Editing a nanobody against HypA

The target was the hydrogenase maturation factor HypA from Rhodothermus.

Target sequence: MHELSIARELVRLIEAEARRAGARRVRSARVVLGARSHVSAEILQFYVTHLLDPEGPAAGLVLTCERQPMRFRCGPCRIDYEPSETDWRCPRCGRIGELLETGDEVFLESLEIECAPQPNT

Starting nanobody, numbered sequentially along the chain: EVQLVESGGGLVQAGGSLRLSCAASGRTVSRYAMGWFRQAPGKERTFVARIWGRDGSTYYADSVKGRFTISRDNAKNTVYLQMNSLKPEDTAIYYCAAERLNVFSDEYAYWGQGTQVTVSS

Predicted structure:
Amino acid sequence: MHELSIARELVRLIEAEARRAGARRVRSARVVLGARSHVSAEILQFYVTHLLDPEGPAAGLVLTCERQPMRFRCGPCRIDYEPSETDWRCPRCGRIGELLETGDEVFLESLEIECAPQPNT
Amino acid sequence: EVQLVESGGGLVQAGGSLRLSCAASGRTVSRYAMGWFRQAPGKERTFVARIWGRDGSTYYADSVKGRFTISRDNAKNTVYLQMNSLKPEDTAIYYCAAERLNVFSDEYAYWGQGTQVTVSS
């Protein structure tokens, strides 16, 4: 039930942010899935769609998932790289770089919100 | 660790304008959900505006829609709040926040020290 627990928390975050902003509609959400989280985007999308309040502003939103691998930066070589699970060394110089992304997080990266009462262009 | 410093507050007459700045340091905040919040005397801190890092999506509390504009300059690691048509009700300490809306933790929120905005009649 890994994806179900994640989906419940993600729905909580989306609905809380929608309430904070006074949203009439949430059209889309972008979620970052760390590659090391081992979360299926398809299963997550299924659960989120079915857990959202069908009477709420986020009913029917389009959920987009972006995978985020582990990332390092090698300062001397001025490159960013994705290490293997067993070898974190820079492919150019063999030094261990600076960690940029752990690849194990799941987080809400953006929402597209409509605020119905105010006319916009 | 992220450090946030607000500036640009002050005293202004009703109908006037101010521009707040929030300079981030310690790491880039390009993937954080940046926001402005405010706290009037004796009240709880409330949401003002949000800007998402990757796609630049924005939304506002109903009380400031059409008057306030949030923006960001990723090259300067800085977020702005342009406040127009100011009202005495806008009087508050304004706080910048950087949030990572992470499923596995309740919040990772970094807050600035606040900048006072006072709107006189």

All structures and binding effects described here were predicted by computation, and none was measured.

Step 1 was W52V+Y59F, both in CDR2. The binder's W52 lay against target E17 and the strand from L108 to L111, while its Y59 hydrogen-bonded to target E17 and touched A21 and I113. The variant scored far below the starting design, which remained the working design. No reliable pose emerged. Losing the broad tryptophan ring was a plausible cause, though the tyrosine hydroxyl went with it.

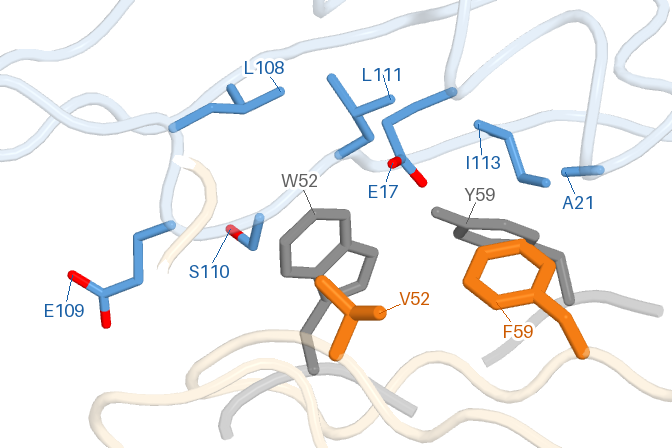
W52V and Y59F near target E17, A21, L108 to L111 and I113, with old side chains gray, new ones orange and target residues blue. In every panel, a dashed line is a polar contact in that particular model; a bond that most other predictions lack is treated as absent in the text.

Step 2, W52N+L101D, changed the same tryptophan along with L101 in CDR3, which rested on target L108 and shared a backbone hydrogen bond with it. The pair was predicted to be very harmful and was dropped. The binder could not be placed with confidence. Both edits put polar groups where hydrophobic ones had met target L108, which probably suited that surface poorly.

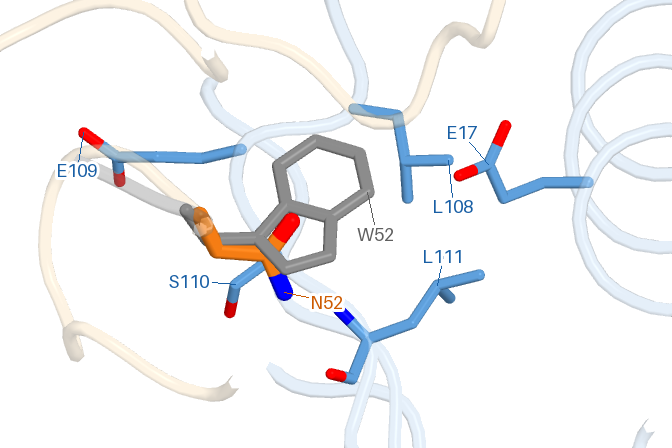
W52N, overlaid on the earlier pose, with target E17 and L108 to L111.

Step 3 was V103Y+F104Y. Binder V103 sat among target I6, E9, L10 and V106, pairing its backbone with V106, and binder F104 touched target I6 and V106. This variant came out far behind in the prediction and was discarded. Its binding geometry was uncertain, but a tyrosine may have been too large for the valine's place between helix and strand.

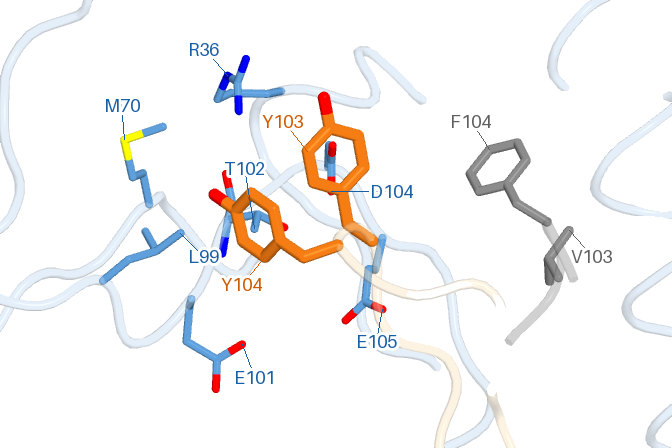
V103Y+F104Y, overlaid on the earlier pose, with target residues including R36, M70, D104 and E105.

Step 4 made the edits N102S+S105T in CDR3. Binder N102 had hydrogen-bonded to target E105, while binder S105 had no lasting contact. The variant was predicted to bind more tightly and became the working design. S102 only grazed the target and T105 made no steady contact, but binder L101 now reached target L13, and binder E107 formed a salt bridge with target R12. The benefit may have come from how the loop settled, and neither edit could be credited alone.

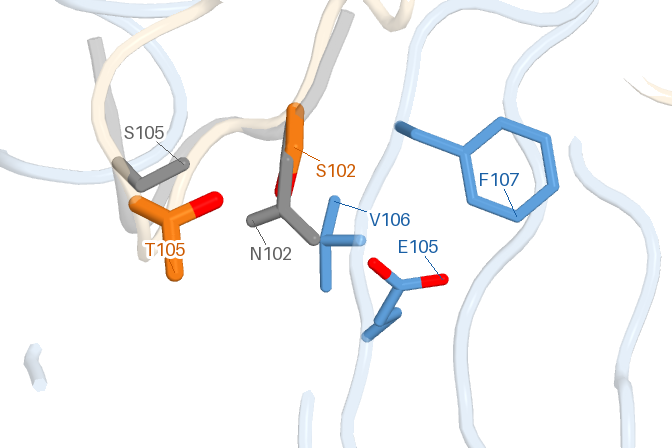
N102S+S105T with target E105, V106 and F107.

Step 5 combined D55E+S57I+F104Y. In the binder, D55 had no steady partner, S57 hydrogen-bonded to the backbone of target L111, and F104 lay against target I6, S37, E105 and V106. The combination came out ahead in the prediction, and all three edits were carried forward. E55 touched target E112 despite their like charges, I57 met target I113, and Y104 kept contact with target E105 and V106.

The pose also shifted. Binder R27 gained packing and a hydrogen bond to the backbone of target L100, binder R31 traded its salt bridge with target E101 for one with E66, and the framework's F37 and F47 left target R20. The hydrophobic pairing of two isoleucines may have helped, but so may the rearrangement as a whole.

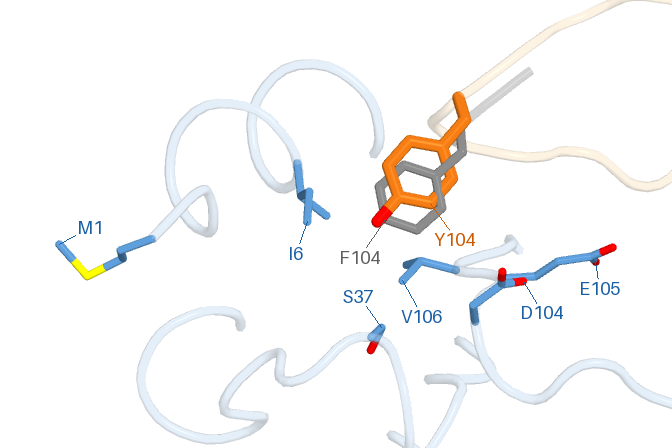
F104Y with target M1, I6, S37 and D104 to V106.

Step 6, V29I+D106S, altered two binder residues with no sustained contact with HypA. It scored about level with the working design and was not adopted. Neither new side chain engaged the target, which probably explained the lack of change.

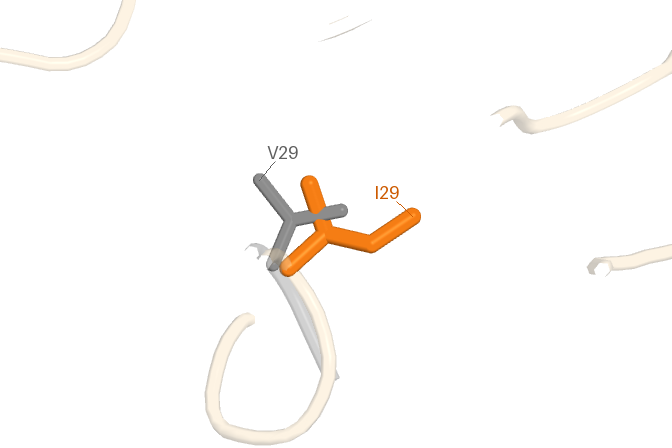
V29I, with no target residue close enough to be drawn.

Step 7 was R50Y+Y59Q. Binder R50 formed a salt bridge with target E17 while lying near the like-charged target R20, on which binder Y59 now rested. The variant was expected to be a much weaker binder and was set aside. No dependable complex was obtained. Removing the positive partner of target E17 was a likely contributor, although the two edits could not be separated.

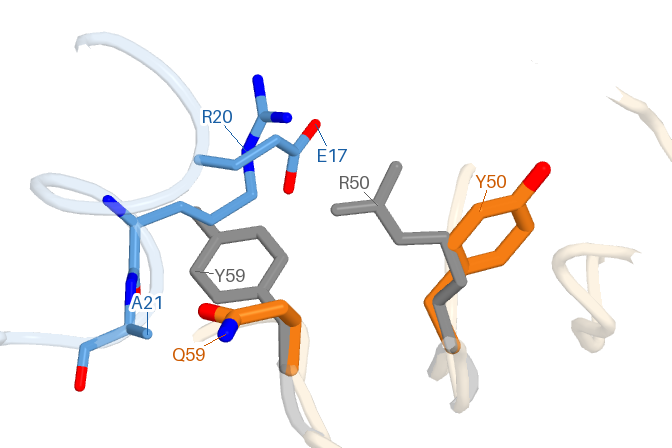
R50Y+Y59Q, overlaid on the earlier pose, with target E17, R20 and A21.

Step 8 tried G53S+Y59M. Binder G53 only brushed target E109 and S110, and binder Y59 leaned on target R20. The edits were predicted to be harmless but brought no gain, so the working design stayed. S53 touched target S110 and hydrogen-bonded to the backbone of L111, while M59 preserved the contact with target R20. A new hydrogen bond may only repay the cost of taking polar groups out of water.

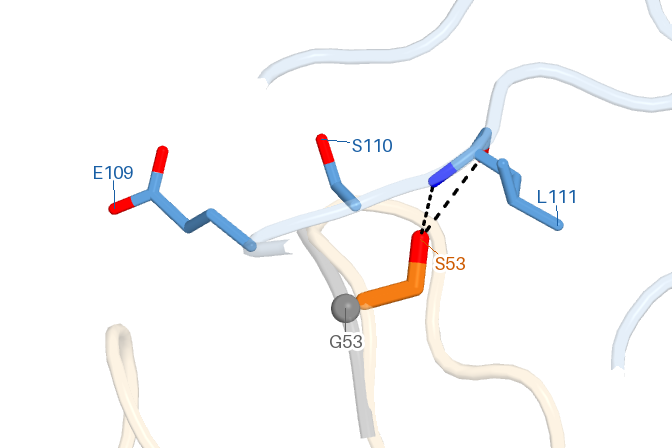
G53S with target E109, S110 and L111.

Step 9 was R31M+Y59G. Binder R31, in CDR1, formed salt bridges with target E66 and E109 and a hydrogen bond with Q68, while binder Y59 lay on target R20. The variant scored below the working design and was not kept. M31 touched target F107 but made none of those polar links, and G59 lost contact, although binder L101 gained packing against target L108. The new hydrophobic contacts apparently did not make up for what the arginine and tyrosine had supplied.

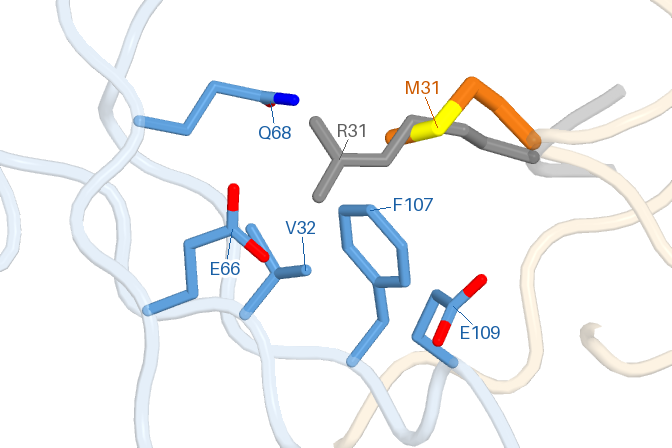
R31M with target V32, E66, Q68, F107 and E109.

Step 10 introduced E55S+Y59N+L101V. Binder E55 touched target E112, Y59 touched target R20, and L101 lay against target E17 while bonding to the backbone of L108. Predicted binding was far weaker, and the edits were dropped. In a shifted pose, S55 grazed target S110, N59 met I113, and V101 touched L13 and L108 with the backbone bond intact. Binder W52 lost a hydrogen bond it had been making to target E17, and binder R54 left target R30. The disturbance of CDR2 may have outweighed any relief from like charges.

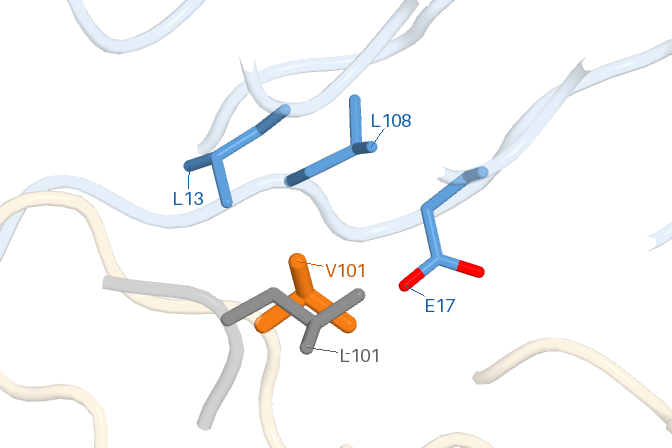
L101V with target L13, E17 and L108.

Step 11 was W52D+R100N. Binder W52 covered target L108 to L111 and hydrogen-bonded to E17, while binder R100 formed salt bridges with target E101 and E105 and lay on F107. The pair came out far behind in the prediction and was rejected. No convincing pose was found. Adding a negative charge and removing a positive one probably suited this acidic surface badly, quite apart from the lost ring.

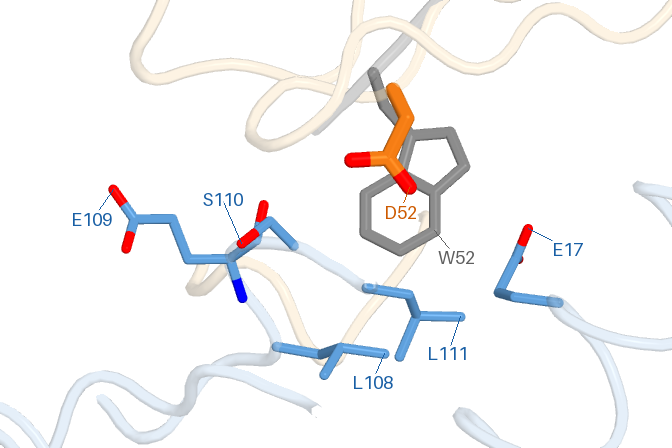
W52D, overlaid on the earlier pose, with target E17 and L108 to L111.

Step 12, R31T+R50Y, replaced two binder arginines, the first linked to target E66, Q68 and E109 and the second to target E17. It scored far below the working design, which was retained. T31 touched target F107 and E109 without salt bridges, Y50 had no steady partner, and binder W52 lost its hydrogen bond to target E17. Together with steps 7 and 9, this suggested that pairing with the target's glutamates mattered.

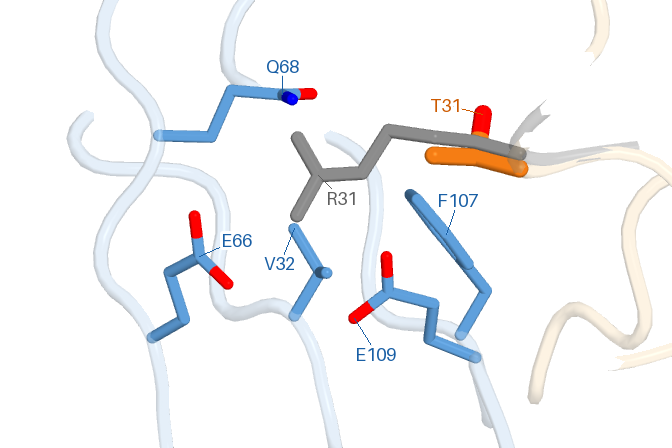
R31T with target V32, E66, Q68, F107 and E109.

Step 13 was G26P+E55Y+S102G. Binder G26 lightly touched target R73, E98 and L100, E55 rested on target E112, and S102 skimmed target L13, V106 and F107. The set was predicted to be very harmful and was not kept. It gave no trustworthy pose, and the modest old contacts did not explain so large a loss. Proline restricts a backbone and glycine loosens it, so altered loop shapes were one possibility.

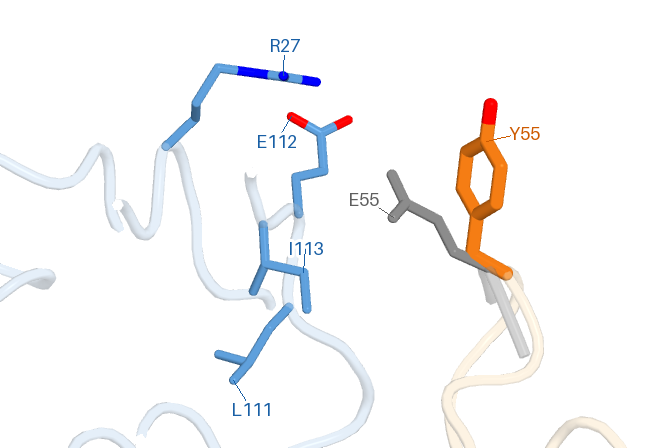
E55Y, overlaid on the earlier pose, with target R27 and L111 to I113.

Step 14, R31H+Y59L, again changed the binder arginine facing target E66, Q68 and E109 and the tyrosine on target R20. The variant was expected to be a weaker binder and was discarded. L59 kept the contact with target R20, but H31 scarcely reached target F107 and E109, and binder R54 lost its salt bridge with E109. Like methionine and threonine, histidine probably could not match arginine's combination of reach and positive charge.

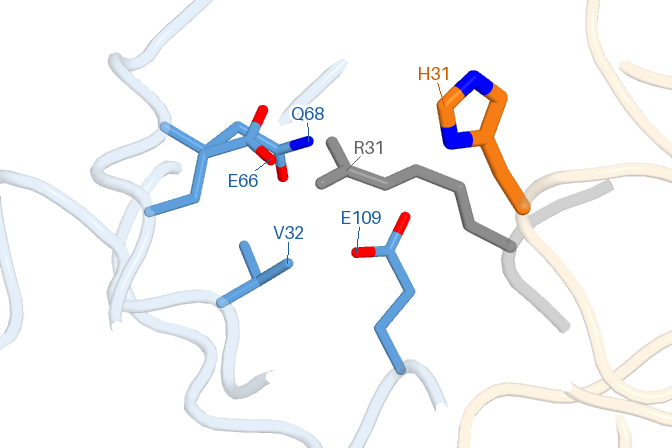
R31H with target V32, E66, Q68 and E109.

Step 15 was W52Q+R100H+Y104F. Binder W52 spanned target E17 and L108 to L111, R100 engaged target E101, E105 and F107, and Y104 touched target E105 and V106. The variant was predicted to bind much more weakly, leaving the working design unchanged. Its placement on HypA was unresolved. Phenylalanine had served at position 104 earlier, so the loss of W52, R100 or both seemed the likelier cause.

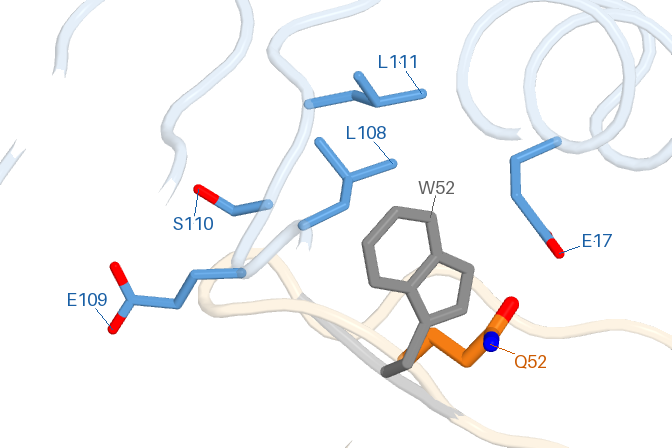
W52Q, overlaid on the earlier pose, with target E17 and L108 to L111.

Step 16 made the edits T28S+E99K. Neither binder residue had a steady target contact at this point, although E99 had formed a salt bridge with target R20 in the starting design. The variant scored above the working design and replaced it. S28 and K99 made no lasting contacts either, so contacts did not explain the gain. A more positive binder may have suited the acidic site at a distance, but the charge reversal was not tested alone.

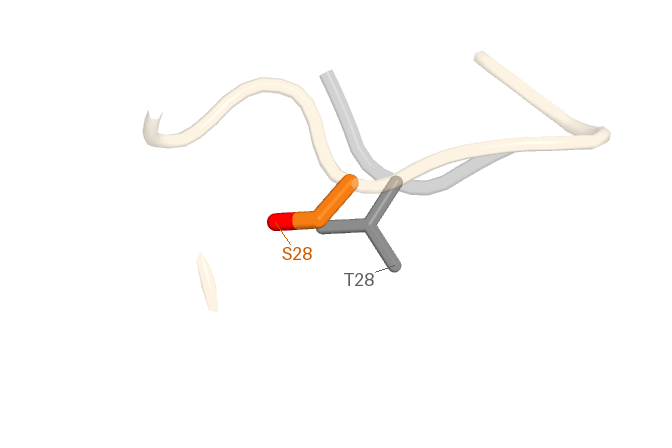
T28S, with no target residue near enough to be drawn.

Step 17 was G26S+L101M. Binder G26 brushed target R73 and L100, and binder L101 touched target E17 and paired its backbone with L108. The prediction was about unchanged, and the edits were not adopted. S26 had no steady contact, while M101 kept the backbone bond and touched target L13, E17 and L108. Binder R100 gained packing with target E105, and binder V103 lost it with target E9, so gains and losses may have cancelled.

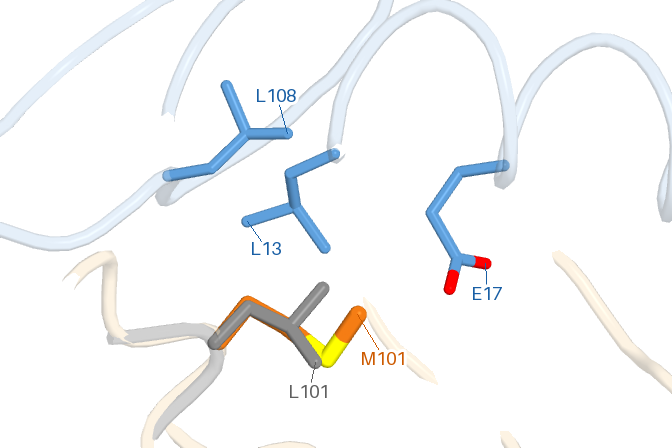
L101M with target L13, E17 and L108.

The best design overall was the one from step 16, carrying T28S+D55E+S57I+E99K+N102S+F104Y+S105T. It was predicted to bind far more tightly than the starting nanobody, and its interface was modelled with confidence.

Final sequence: EVQLVESGGGLVQAGGSLRLSCAASGRSVSRYAMGWFRQAPGKERTFVARIWGREGITYYADSVKGRFTISRDNAKNTVYLQMNSLKPEDTAIYYCAAKRLSVYTDEYAYWGQGTQVTVSS

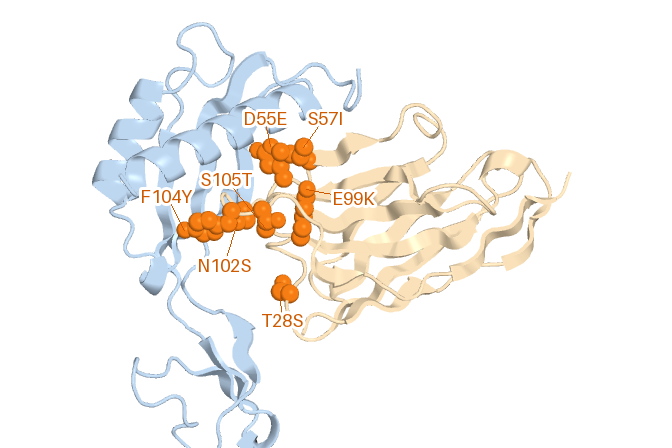
The whole final complex, with the target pale blue, the binder pale orange and the side chains that differ from the start as orange spheres.

For this target, the predictions favored a hydrophobic centre flanked by arginines that reached HypA's glutamates. At the centre, the large aromatic ring of binder W52 covered target L108 to L111. Binder L101 and V103 paired their backbones with target L108 and V106, with leucine or methionine suiting position 101 and a compact valine fitting at 103. Around them, binder R31 met target E66 and E109, R50 met target E17, R54 met target E109, and R100 met target E101 and E105.

The predicted gains came from groups of edits around that core, which included serine at binder position 102, isoleucine at 57 against target I113, tyrosine at 104 and lysine at 99. Binder position 59 appeared to tolerate methionine against target R20. The predictions disfavored every variant that replaced W52, R31, R50 or R100, as well as those with aspartate or valine at 101, tyrosine at 103, or proline at 26 alongside tyrosine at 55 and glycine at 102. Because edits always came in groups, each preference at a single position remained an inference.